Designing an antibody against a Betaproteobacteria RNA-binding protein

How can a binder cover exposed aromatic and methionine side chains while also satisfying acidic and basic groups close by? That is the problem posed by this site of strands and loops on an RNA-binding protein from a Betaproteobacteria bacterium. The binding effects described here come from structure-based predictions, and neither structures nor outcomes are measured.

Target: MKLWIGNIAPGTSDDEIKELLKKYSAQLECSTIEHVEGDGSRPAAMIEFSKGSTSALENLRLRLNGMYWKGRALVCSTMRF

Starting antibody Fv: VH: QVQLVQSGAEVKKPGSSVKVSCKASGGTLSNSTVSWVRQAPGQGLEWMGWIIPKFEFPNYAQKFQGRVIITADESSNTAYMELNSLKSEDTAVYYCAKLFLVKVKRGGRPIYELRDIWGQGTMVTVSS VL: DIVLTQTPLSLPVSLGDQASISCRSSQSLLDSDGNTYLHWYLQKPGQSPKLLIYKVSNRVSGVPDRFSGSGSGTDFTLKISRVEAEDLGVYFCSQTDPNNRWTFGAGTKLELK

In silico complex, binder last:
Amino acid sequence: MKLWIGNIAPGTSDDEIKELLKKYSAQLECSTIEHVEGDGSRPAAMIEFSKGSTSALENLRLRLNGMYWKGRALVCSTMRF
Amino acid sequence: QVQLVQSGAEVKKPGSSVKVSCKASGGTLSNSTVSWVRQAPGQGLEWMGWIIPKFEFPNYAQKFQGRVIITADESSNTAYMELNSLKSEDTAVYYCAKLFLVKVKRGGRPIYELRDIWGQGTMVTVSS
Amino acid sequence: DIVLTQTPLSLPVSLGDQASISCRSSQSLLDSDGNTYLHWYLQKPGQSPKLLIYKVSNRVSGVPDRFSGSGSGTDFTLKISRVEAEDLGVYFCSQTDPNNRWTFGAGTKLELK
């Protein structure tokens, strides 16, 4: 299961992302965080979860999408298979 | 310096498919967004989608959803765009492109400047 | 979906003229971070597009100061104070959204009378 979190502030650390995920994802277990630079202005992260359900992932996506975090509104989507 | 080199021109029949390649040299595509843009003769630019090669994670424009497949091979530093069920309206030059920031100095203060890099374009002609 | 409308589609000029190209967006391009990600490209005949101006008014290094960009919200303008032969071609406005998706205007062909 994978979550895309876009429009992250440049220079955001893995630890900051992990803290955000822990605050809003009690049922999901993050296994990896991978940064995406894009053009550098609006980096993103690809989050892989080792534990949880598709409904828990969709709830997290809905919670984070449009959330103002570190000076901008996040854009979130789930991976297609 | 990063350069994007695309595969050569193609002539296709209606109903067939085309797959255009975009190989980077002088840097990796892996963790960036690589966009595909087309331009019909005498027409404007039309964004088709992007891919993040490291994850093989594409994002498609609504118009091309279901007909375009954008892929990548990280080991060869190459992105691909495949367009299916070709019609004469698909006759165009197809470009790969990316945007990136570079740090520059202006008046002694560092700022980030947006830059672009485009492939040379690949002409795809669809004729019966 | 964002639509960018450029006017005019064709702009005949004499060398030395001032030129002005408009780009209008169907919705505000002011992003949540306070930036406006509207860009201008020039495509010369037989070439790939090339970025001239990013984020409304910032010239890419090497772009002459006779090029200037302005605007906010939904209305944007590219001006060329004194057109030179090397400026001829098609100008596109473009935007990038928070998910790195691109939109282009239809283009304005700057050509000799």
């Amino acid at each position: 299961m994978k979550l895309w979190i876009g429009n992250i502030a440049p220079g955001t650390s893995d630890d900051e992302i992990k803290e955000l995920l822990k605050k809003y994802s009690a049922q999901l277990e993050c296994s990896t965080i991978e940064h995406v630079e894009g053009d550098g202005s609006r980096p993103a992260a690809m989050i892989e979860f080792s534990k949880g359900s598709t409904s828990a992932l969709e709830n997290l996506r809905l919670r984070l999408n449009g959330m103002y975090w570190k000076g901008r509104a996040l854009v979130c989507s789930t991976m297609r298979f | 310096q990063v350069q994007l080199v695309q595969s050569g021109a193609e002539v296709k029949k209606p109903g067939s498919s085309v797959k255009v390649s975009c190989k980077a040299s002088g840097g990796t595509l892996s963790n960036s967004t690589v966009s595909w843009v087309r331009q019909a003769p005498g027409q404007g630019l039309e964004w088709m989608g992007w891919i993040i090669p490291k994850f093989e994670f594409p994002n498609y424009a609504q118009k091309f959803q279901g007909r375009v497949i954008i892929t990548a091979d990280e080991s060869s530093n190459t992105a691909y765009m495949e367009l299916n069920s070709l019609k004469s309206e698909d006759t165009a030059v197809y470009y790969c492109a990316k945007l990136f920031l570079v740090k520059v100095k202006r008046g002694g203060r560092p700022i980030y400047e947006l830059r672009d890099i485009w492939g040379q374009g690949t002409m795809v002609t669809v004729s019966s | 979906d964002i639509v960018l409308t450029q006017t005019p589609l064709s702009l005949p000029v004499s060398l030395g003229d001032q030129a002005s190209i408009s780009c209008r967006s169907s919705q505000s391009l002011l992003d949540s971070d306070g930036n406006t990600y509207l860009h201008w490209y020039l495509q010369k005949p037989g070439q790939s597009p090339k970025l001239l101006i990013y984020k409304v008014s910032n010239r890419v290094s090497g772009v002459p100061d006779r090029f200037s960009g302005s605007g906010s919200g939904t209305d944007f303008t590219l001006k060329i104070s004194r057109v030179e032969a090397e400026d001829l071609g098609v100008y596109f406005c473009s935007q990038t959204d928070p998910n790195n998706r691109w939109t282009f205007g239809a283009g304005t062909k700057l050509e000799l009378k």

Numbering runs sequentially along each chain. Binder residues are labelled heavy-chain or light-chain. Each mutant is made from, and compared with, the best design so far, called the template.

1. Q: Is the heavy-chain L101Q mutant predicted to bind worse than the template? A: No, about the same. In CDR-H3, glutamine keeps leucine's backbone hydrogen bond to target D39 and its contact with G40, and also reaches S41. A main-chain bond needs no particular side chain, which may explain the tolerance. The template stays.

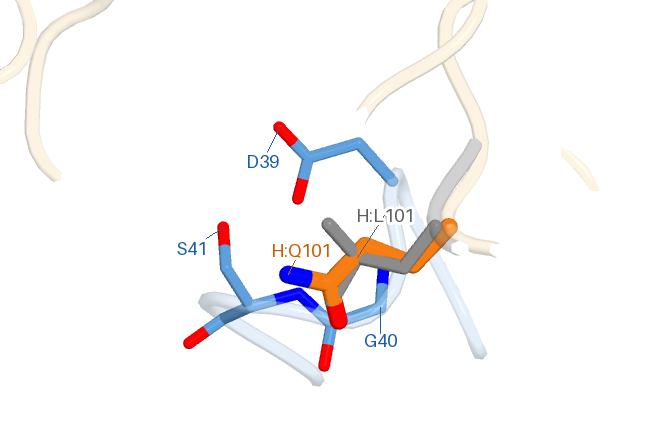
Heavy-chain L101Q beside target D39, G40 and S41, with the old side chain gray, the new one orange and the target blue. Throughout, dashed lines are the polar contacts of just the one model drawn; only those that persist from model to model count as bonds in the text.

2. Q: Would heavy-chain N31K be expected to bind less well? A: No, it is expected to bind better. In CDR-H1, asparagine touches target V36 and hydrogen-bonds to the H35 backbone. Lysine gives these up, keeps the backbone bond to E37, and takes over the salt bridge to E34 from heavy-chain K54. Added positive charge plausibly suits this acidic stretch. The mutant becomes the template.

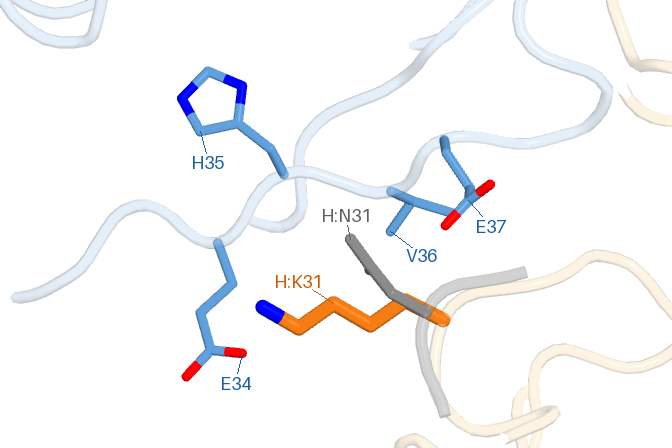
Heavy-chain N31K with target E34, H35, V36 and E37.

3. Q: With heavy-chain F57M, does the modelled binder become less sticky? A: Yes, less sticky. Both side chains at this CDR-H2 position lie against target W4, M46 and M79, so the contacts alone do not explain the loss. A rigid ring may cover this hydrophobic patch better than a flexible chain. The template keeps phenylalanine.

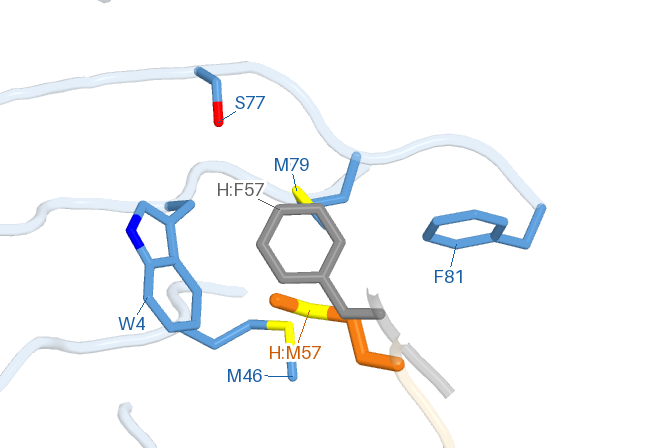
Heavy-chain F57M with target W4, M46 and M79.

4. Q: Does light-chain Y37S gain or lose predicted affinity? A: It loses affinity. The CDR-L1 tyrosine rests against target R42, whereas serine hydrogen-bonds to S41. Heavy-chain L101 also loses its backbone bond to target D39. A small hydroxyl seems a poor exchange for a broad ring beside arginine, and the substitution is dropped.

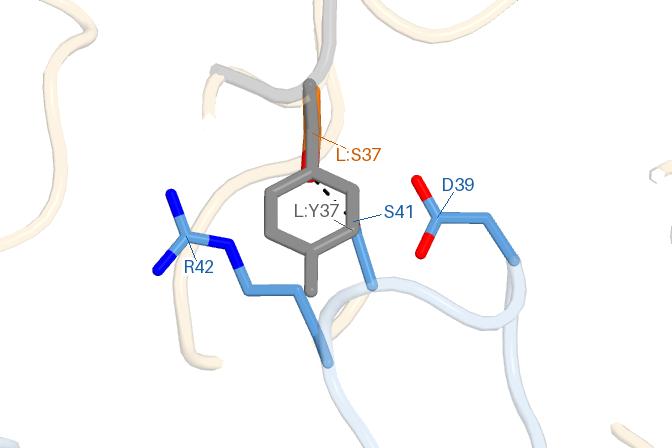
Light-chain Y37S with target D39, S41 and R42, the old binder laid onto the new pose.

5. Q: How does heavy-chain F57G + light-chain Y37N affect the modelled bound state? A: It is strongly destabilised. Glycine leaves the target's W4, M46 and M79 patch, and asparagine only grazes S41 and R42. The pose shifts, and heavy-chain W50 parts from target W4. Losing both rings probably matters, though their shares cannot be separated. Neither substitution is kept.

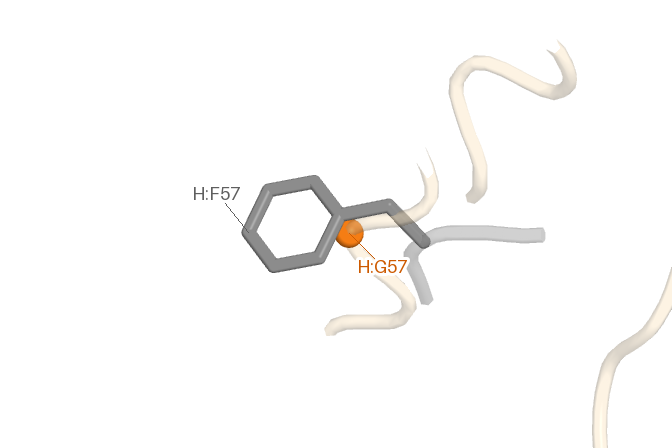
Heavy-chain F57G, the old binder laid onto the new pose, with no target residue close enough to draw.

6. Q: Should heavy-chain L101V + light-chain N35G bind worse, according to the prediction? A: No, it should bind better. Valine loses leucine's backbone bond to target D39 and its S41 contact, but nestles against E37, D39 and G40. Light-chain position 35 has no lasting target contact before or after. Elsewhere, heavy-chain K54 regains target E34, and heavy-chain K31 bonds to the H35 backbone. Neither substitution can be credited alone, and both enter the template.

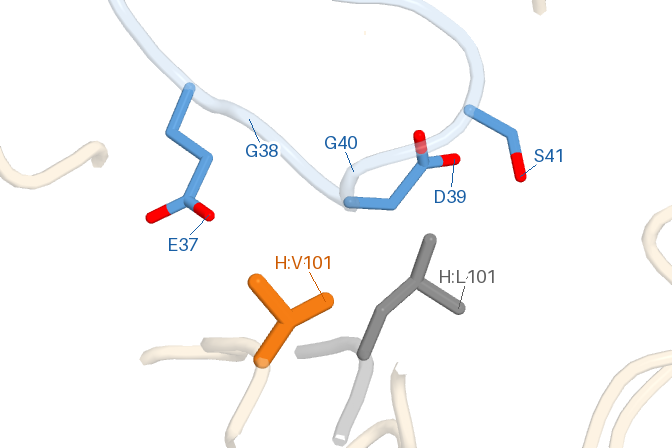
Heavy-chain L101V with the target loop from E37 to S41.

7. Q: Would heavy-chain V101L + light-chain Y37D bind less well in the model? A: Yes, far less well. Leucine keeps valine's contacts with target D39 and G40 but not E37. Aspartate replaces tyrosine's packing with a hydrogen bond to target S41 and a salt bridge to R42, while sitting near the like-charged D39. Repulsion is a possible cause, but this pair cannot isolate it. The template stays.

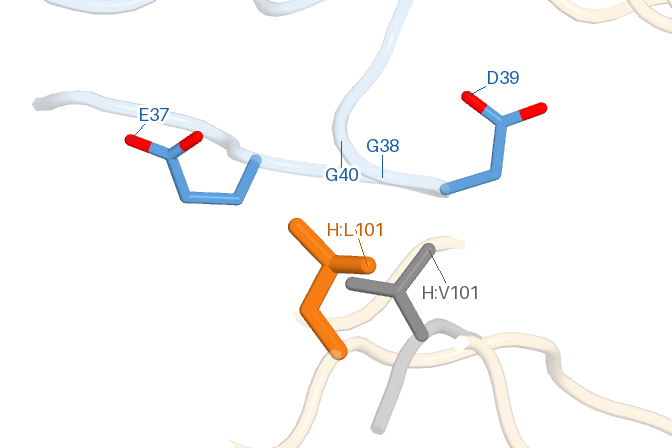
Heavy-chain V101L with target E37, G38, D39 and G40.

8. Q: Does heavy-chain T28S make the binder less sticky in the prediction? A: No, about equally sticky. Neither threonine nor serine makes sustained contact with the target, so removing a methyl group presumably changes little. Threonine remains.

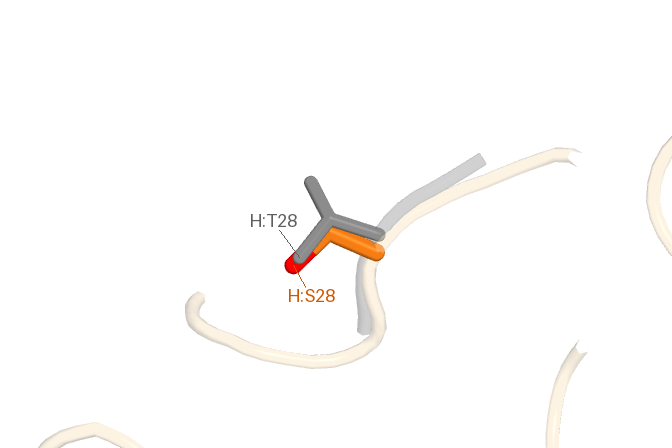
Heavy-chain T28S, with no target residue near enough to draw.

9. Q: Does light-chain Y37D alone gain or lose computed affinity? A: It loses a great deal. Aspartate again trades the ring's packing for bonds to target S41 and R42, close to D39. This substitution is therefore enough for a large loss without heavy-chain V101L. The salt bridge apparently cannot repay the missing ring and the neighbouring negative charge. Tyrosine stays.

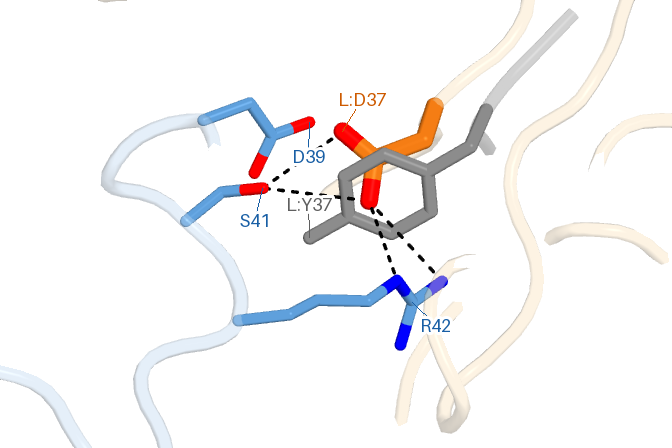
Light-chain Y37D with target D39, S41 and R42.

10. Q: What is the predicted impact of heavy-chain F57W + light-chain T96S on the bound state? A: It is essentially unaltered. Tryptophan keeps phenylalanine's contacts with target W4, M46 and M79 and adds S77. In CDR-L3, serine preserves threonine's hydrogen bonds to target R42. Heavy-chain K54 still touches target E34 but loses the salt bridge. Both substitutions conserve the local chemistry, though opposing effects could cancel. Neither is adopted.

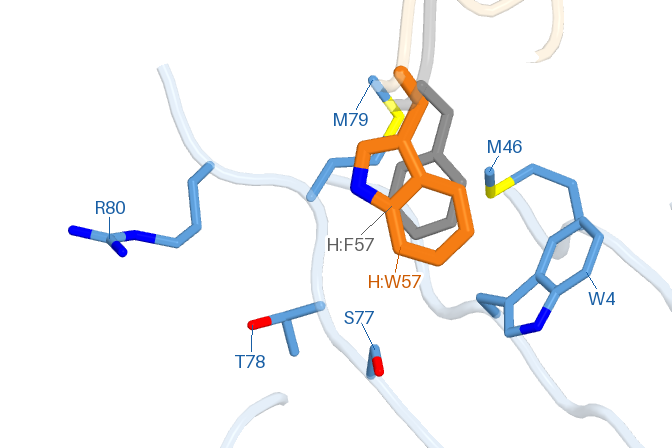
Heavy-chain F57W with target W4, M46, S77 and M79.

11. Q: Is heavy-chain K54Y expected to bind worse than the template? A: Yes, far worse. The CDR-H2 lysine forms a salt bridge with target E34, which tyrosine only brushes. Heavy-chain K31 also loses the target H35 backbone, and heavy-chain V101 loses E37 and D39. Since earlier mutants tolerate losing this bridge while retaining lysine, the charge may matter more than the exact pairing. Lysine is retained.

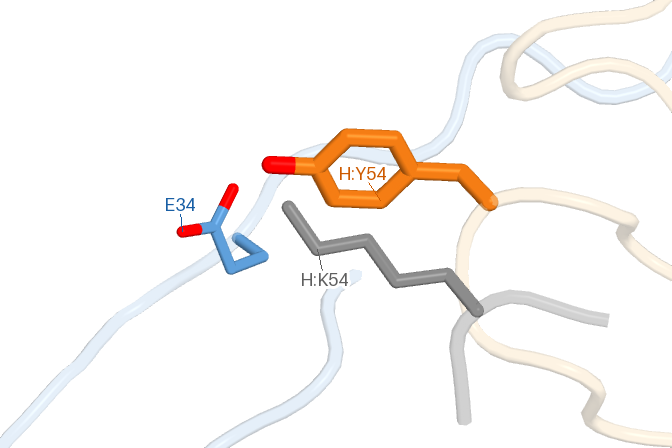
Heavy-chain K54Y beside target E34.

12. Q: Would heavy-chain F57N be predicted to bind less well? A: Yes, much less well. Asparagine holds on to target M79 but loses phenylalanine's contacts with W4 and M46. Heavy-chain F55 now touches target W4, yet a small polar amide appears ill suited to this greasy surface. The template is unchanged.

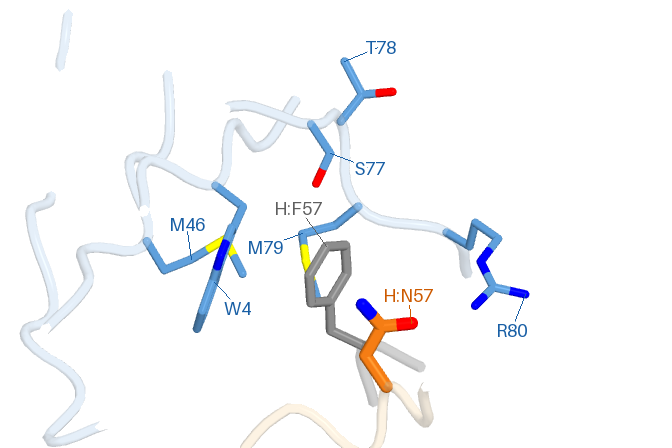
Heavy-chain F57N with target W4, M46 and M79.

13. Q: With heavy-chain K54G, is the binder computed to be less sticky? A: Yes, far less. Glycine removes the charge that paired with target E34, and the model finds no reliable binding arrangement, so new contacts cannot be read. That both a large and a tiny neutral replacement fare badly suggests a need for lysine's charge. The substitution is discarded.

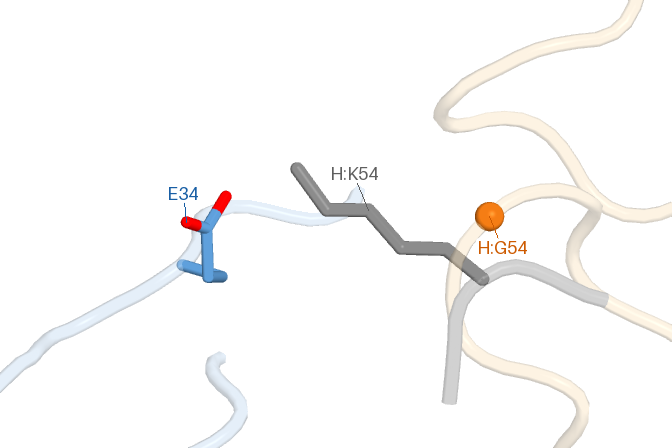
Heavy-chain K54G beside target E34.

14. Q: Does heavy-chain V101G gain or lose modelled affinity? A: It gains affinity. Valine's packing against target E37, D39 and G40 gives way to a backbone hydrogen bond with G38. Heavy-chain Y112 now lies against target E37 and hydrogen-bonds to it. Removing the side chain may let CDR-H3 fit the target loop more closely. This mutant becomes the template.

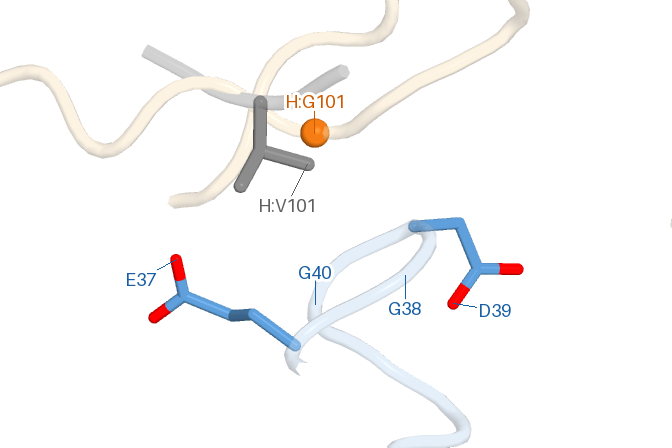
Heavy-chain V101G with target E37, G38, D39 and G40.

15. Q: How would light-chain D31Y + Y37Q affect the predicted bound state? A: It is destabilised. Light-chain D31 loses its salt bridge to target R42, which the incoming tyrosine scarcely reaches. Glutamine replaces the ring's packing against target S41 and R42 with a hydrogen bond to S41. Light-chain D33 switches its salt bridge from target R72 to R42. Either substitution could be responsible, and neither is kept.

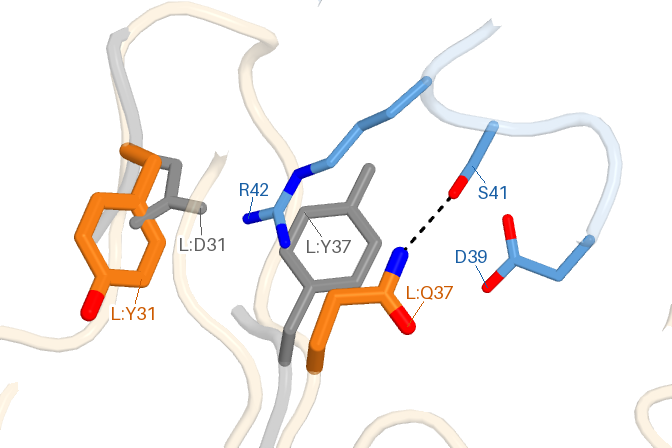
Light-chain D31Y + Y37Q with target D39, S41 and R42.

16. Q: Should light-chain Y37G bind worse than the template in the model? A: Yes, worse. Glycine gives up the packing against target S41 and keeps only a faint touch on R42, while light-chain T96 loses a hydrogen bond to R42. New salt bridges, from light-chain D33 to target R42 and light-chain K55 to target D39, do not appear to make up for the ring. The template stays.

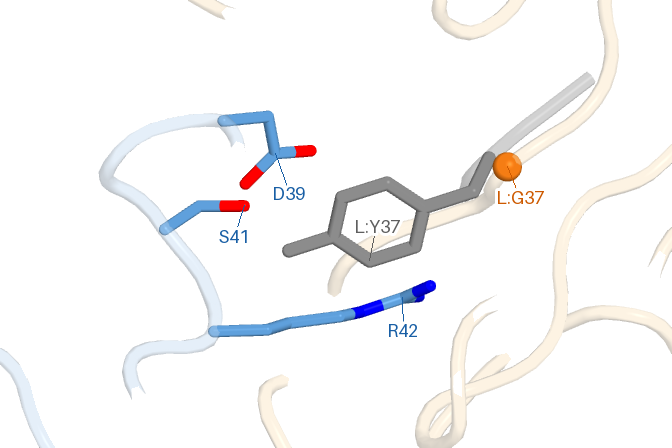
Light-chain Y37G with target D39, S41 and R42.

The best design overall comes from mutant 14. Relative to the start, it carries heavy-chain N31K + L101G and light-chain N35G. It is predicted to bind far better, with a confidently modelled interface.

Final design: VH: QVQLVQSGAEVKKPGSSVKVSCKASGGTLSKSTVSWVRQAPGQGLEWMGWIIPKFEFPNYAQKFQGRVIITADESSNTAYMELNSLKSEDTAVYYCAKLFGVKVKRGGRPIYELRDIWGQGTMVTVSS VL: DIVLTQTPLSLPVSLGDQASISCRSSQSLLDSDGGTYLHWYLQKPGQSPKLLIYKVSNRVSGVPDRFSGSGSGTDFTLKISRVEAEDLGVYFCSQTDPNNRWTFGAGTKLELK

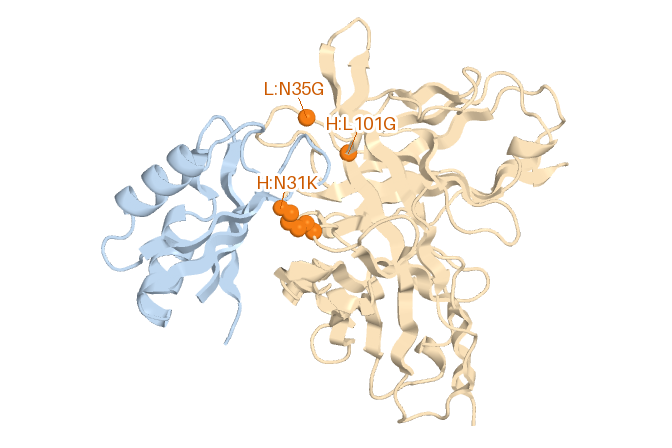
The whole final complex, with the target pale blue, the binder pale orange and side chains that differ from the start as orange spheres.

What does this target want? The predictions favor an aromatic side chain at heavy-chain 57 over target W4, M46 and M79, flanked by heavy-chain W50, I52 and F55, which are never varied. They favor lysines at heavy-chain 31 and 54 near the acidic stretch around target E34, and glycine at heavy-chain 101 against the E37 to G40 loop. They also favor tyrosine at light-chain 37 against target S41 and R42. Around it, light-chain D31, T96 and D97 hold target R42 and light-chain D33 pairs with R72, although none of these is tested alone.

The predictions argue against methionine or asparagine at heavy-chain 57, neutral replacements at heavy-chain 54, and trading the light-chain 37 ring for a smaller side chain, especially an acidic one beside target D39.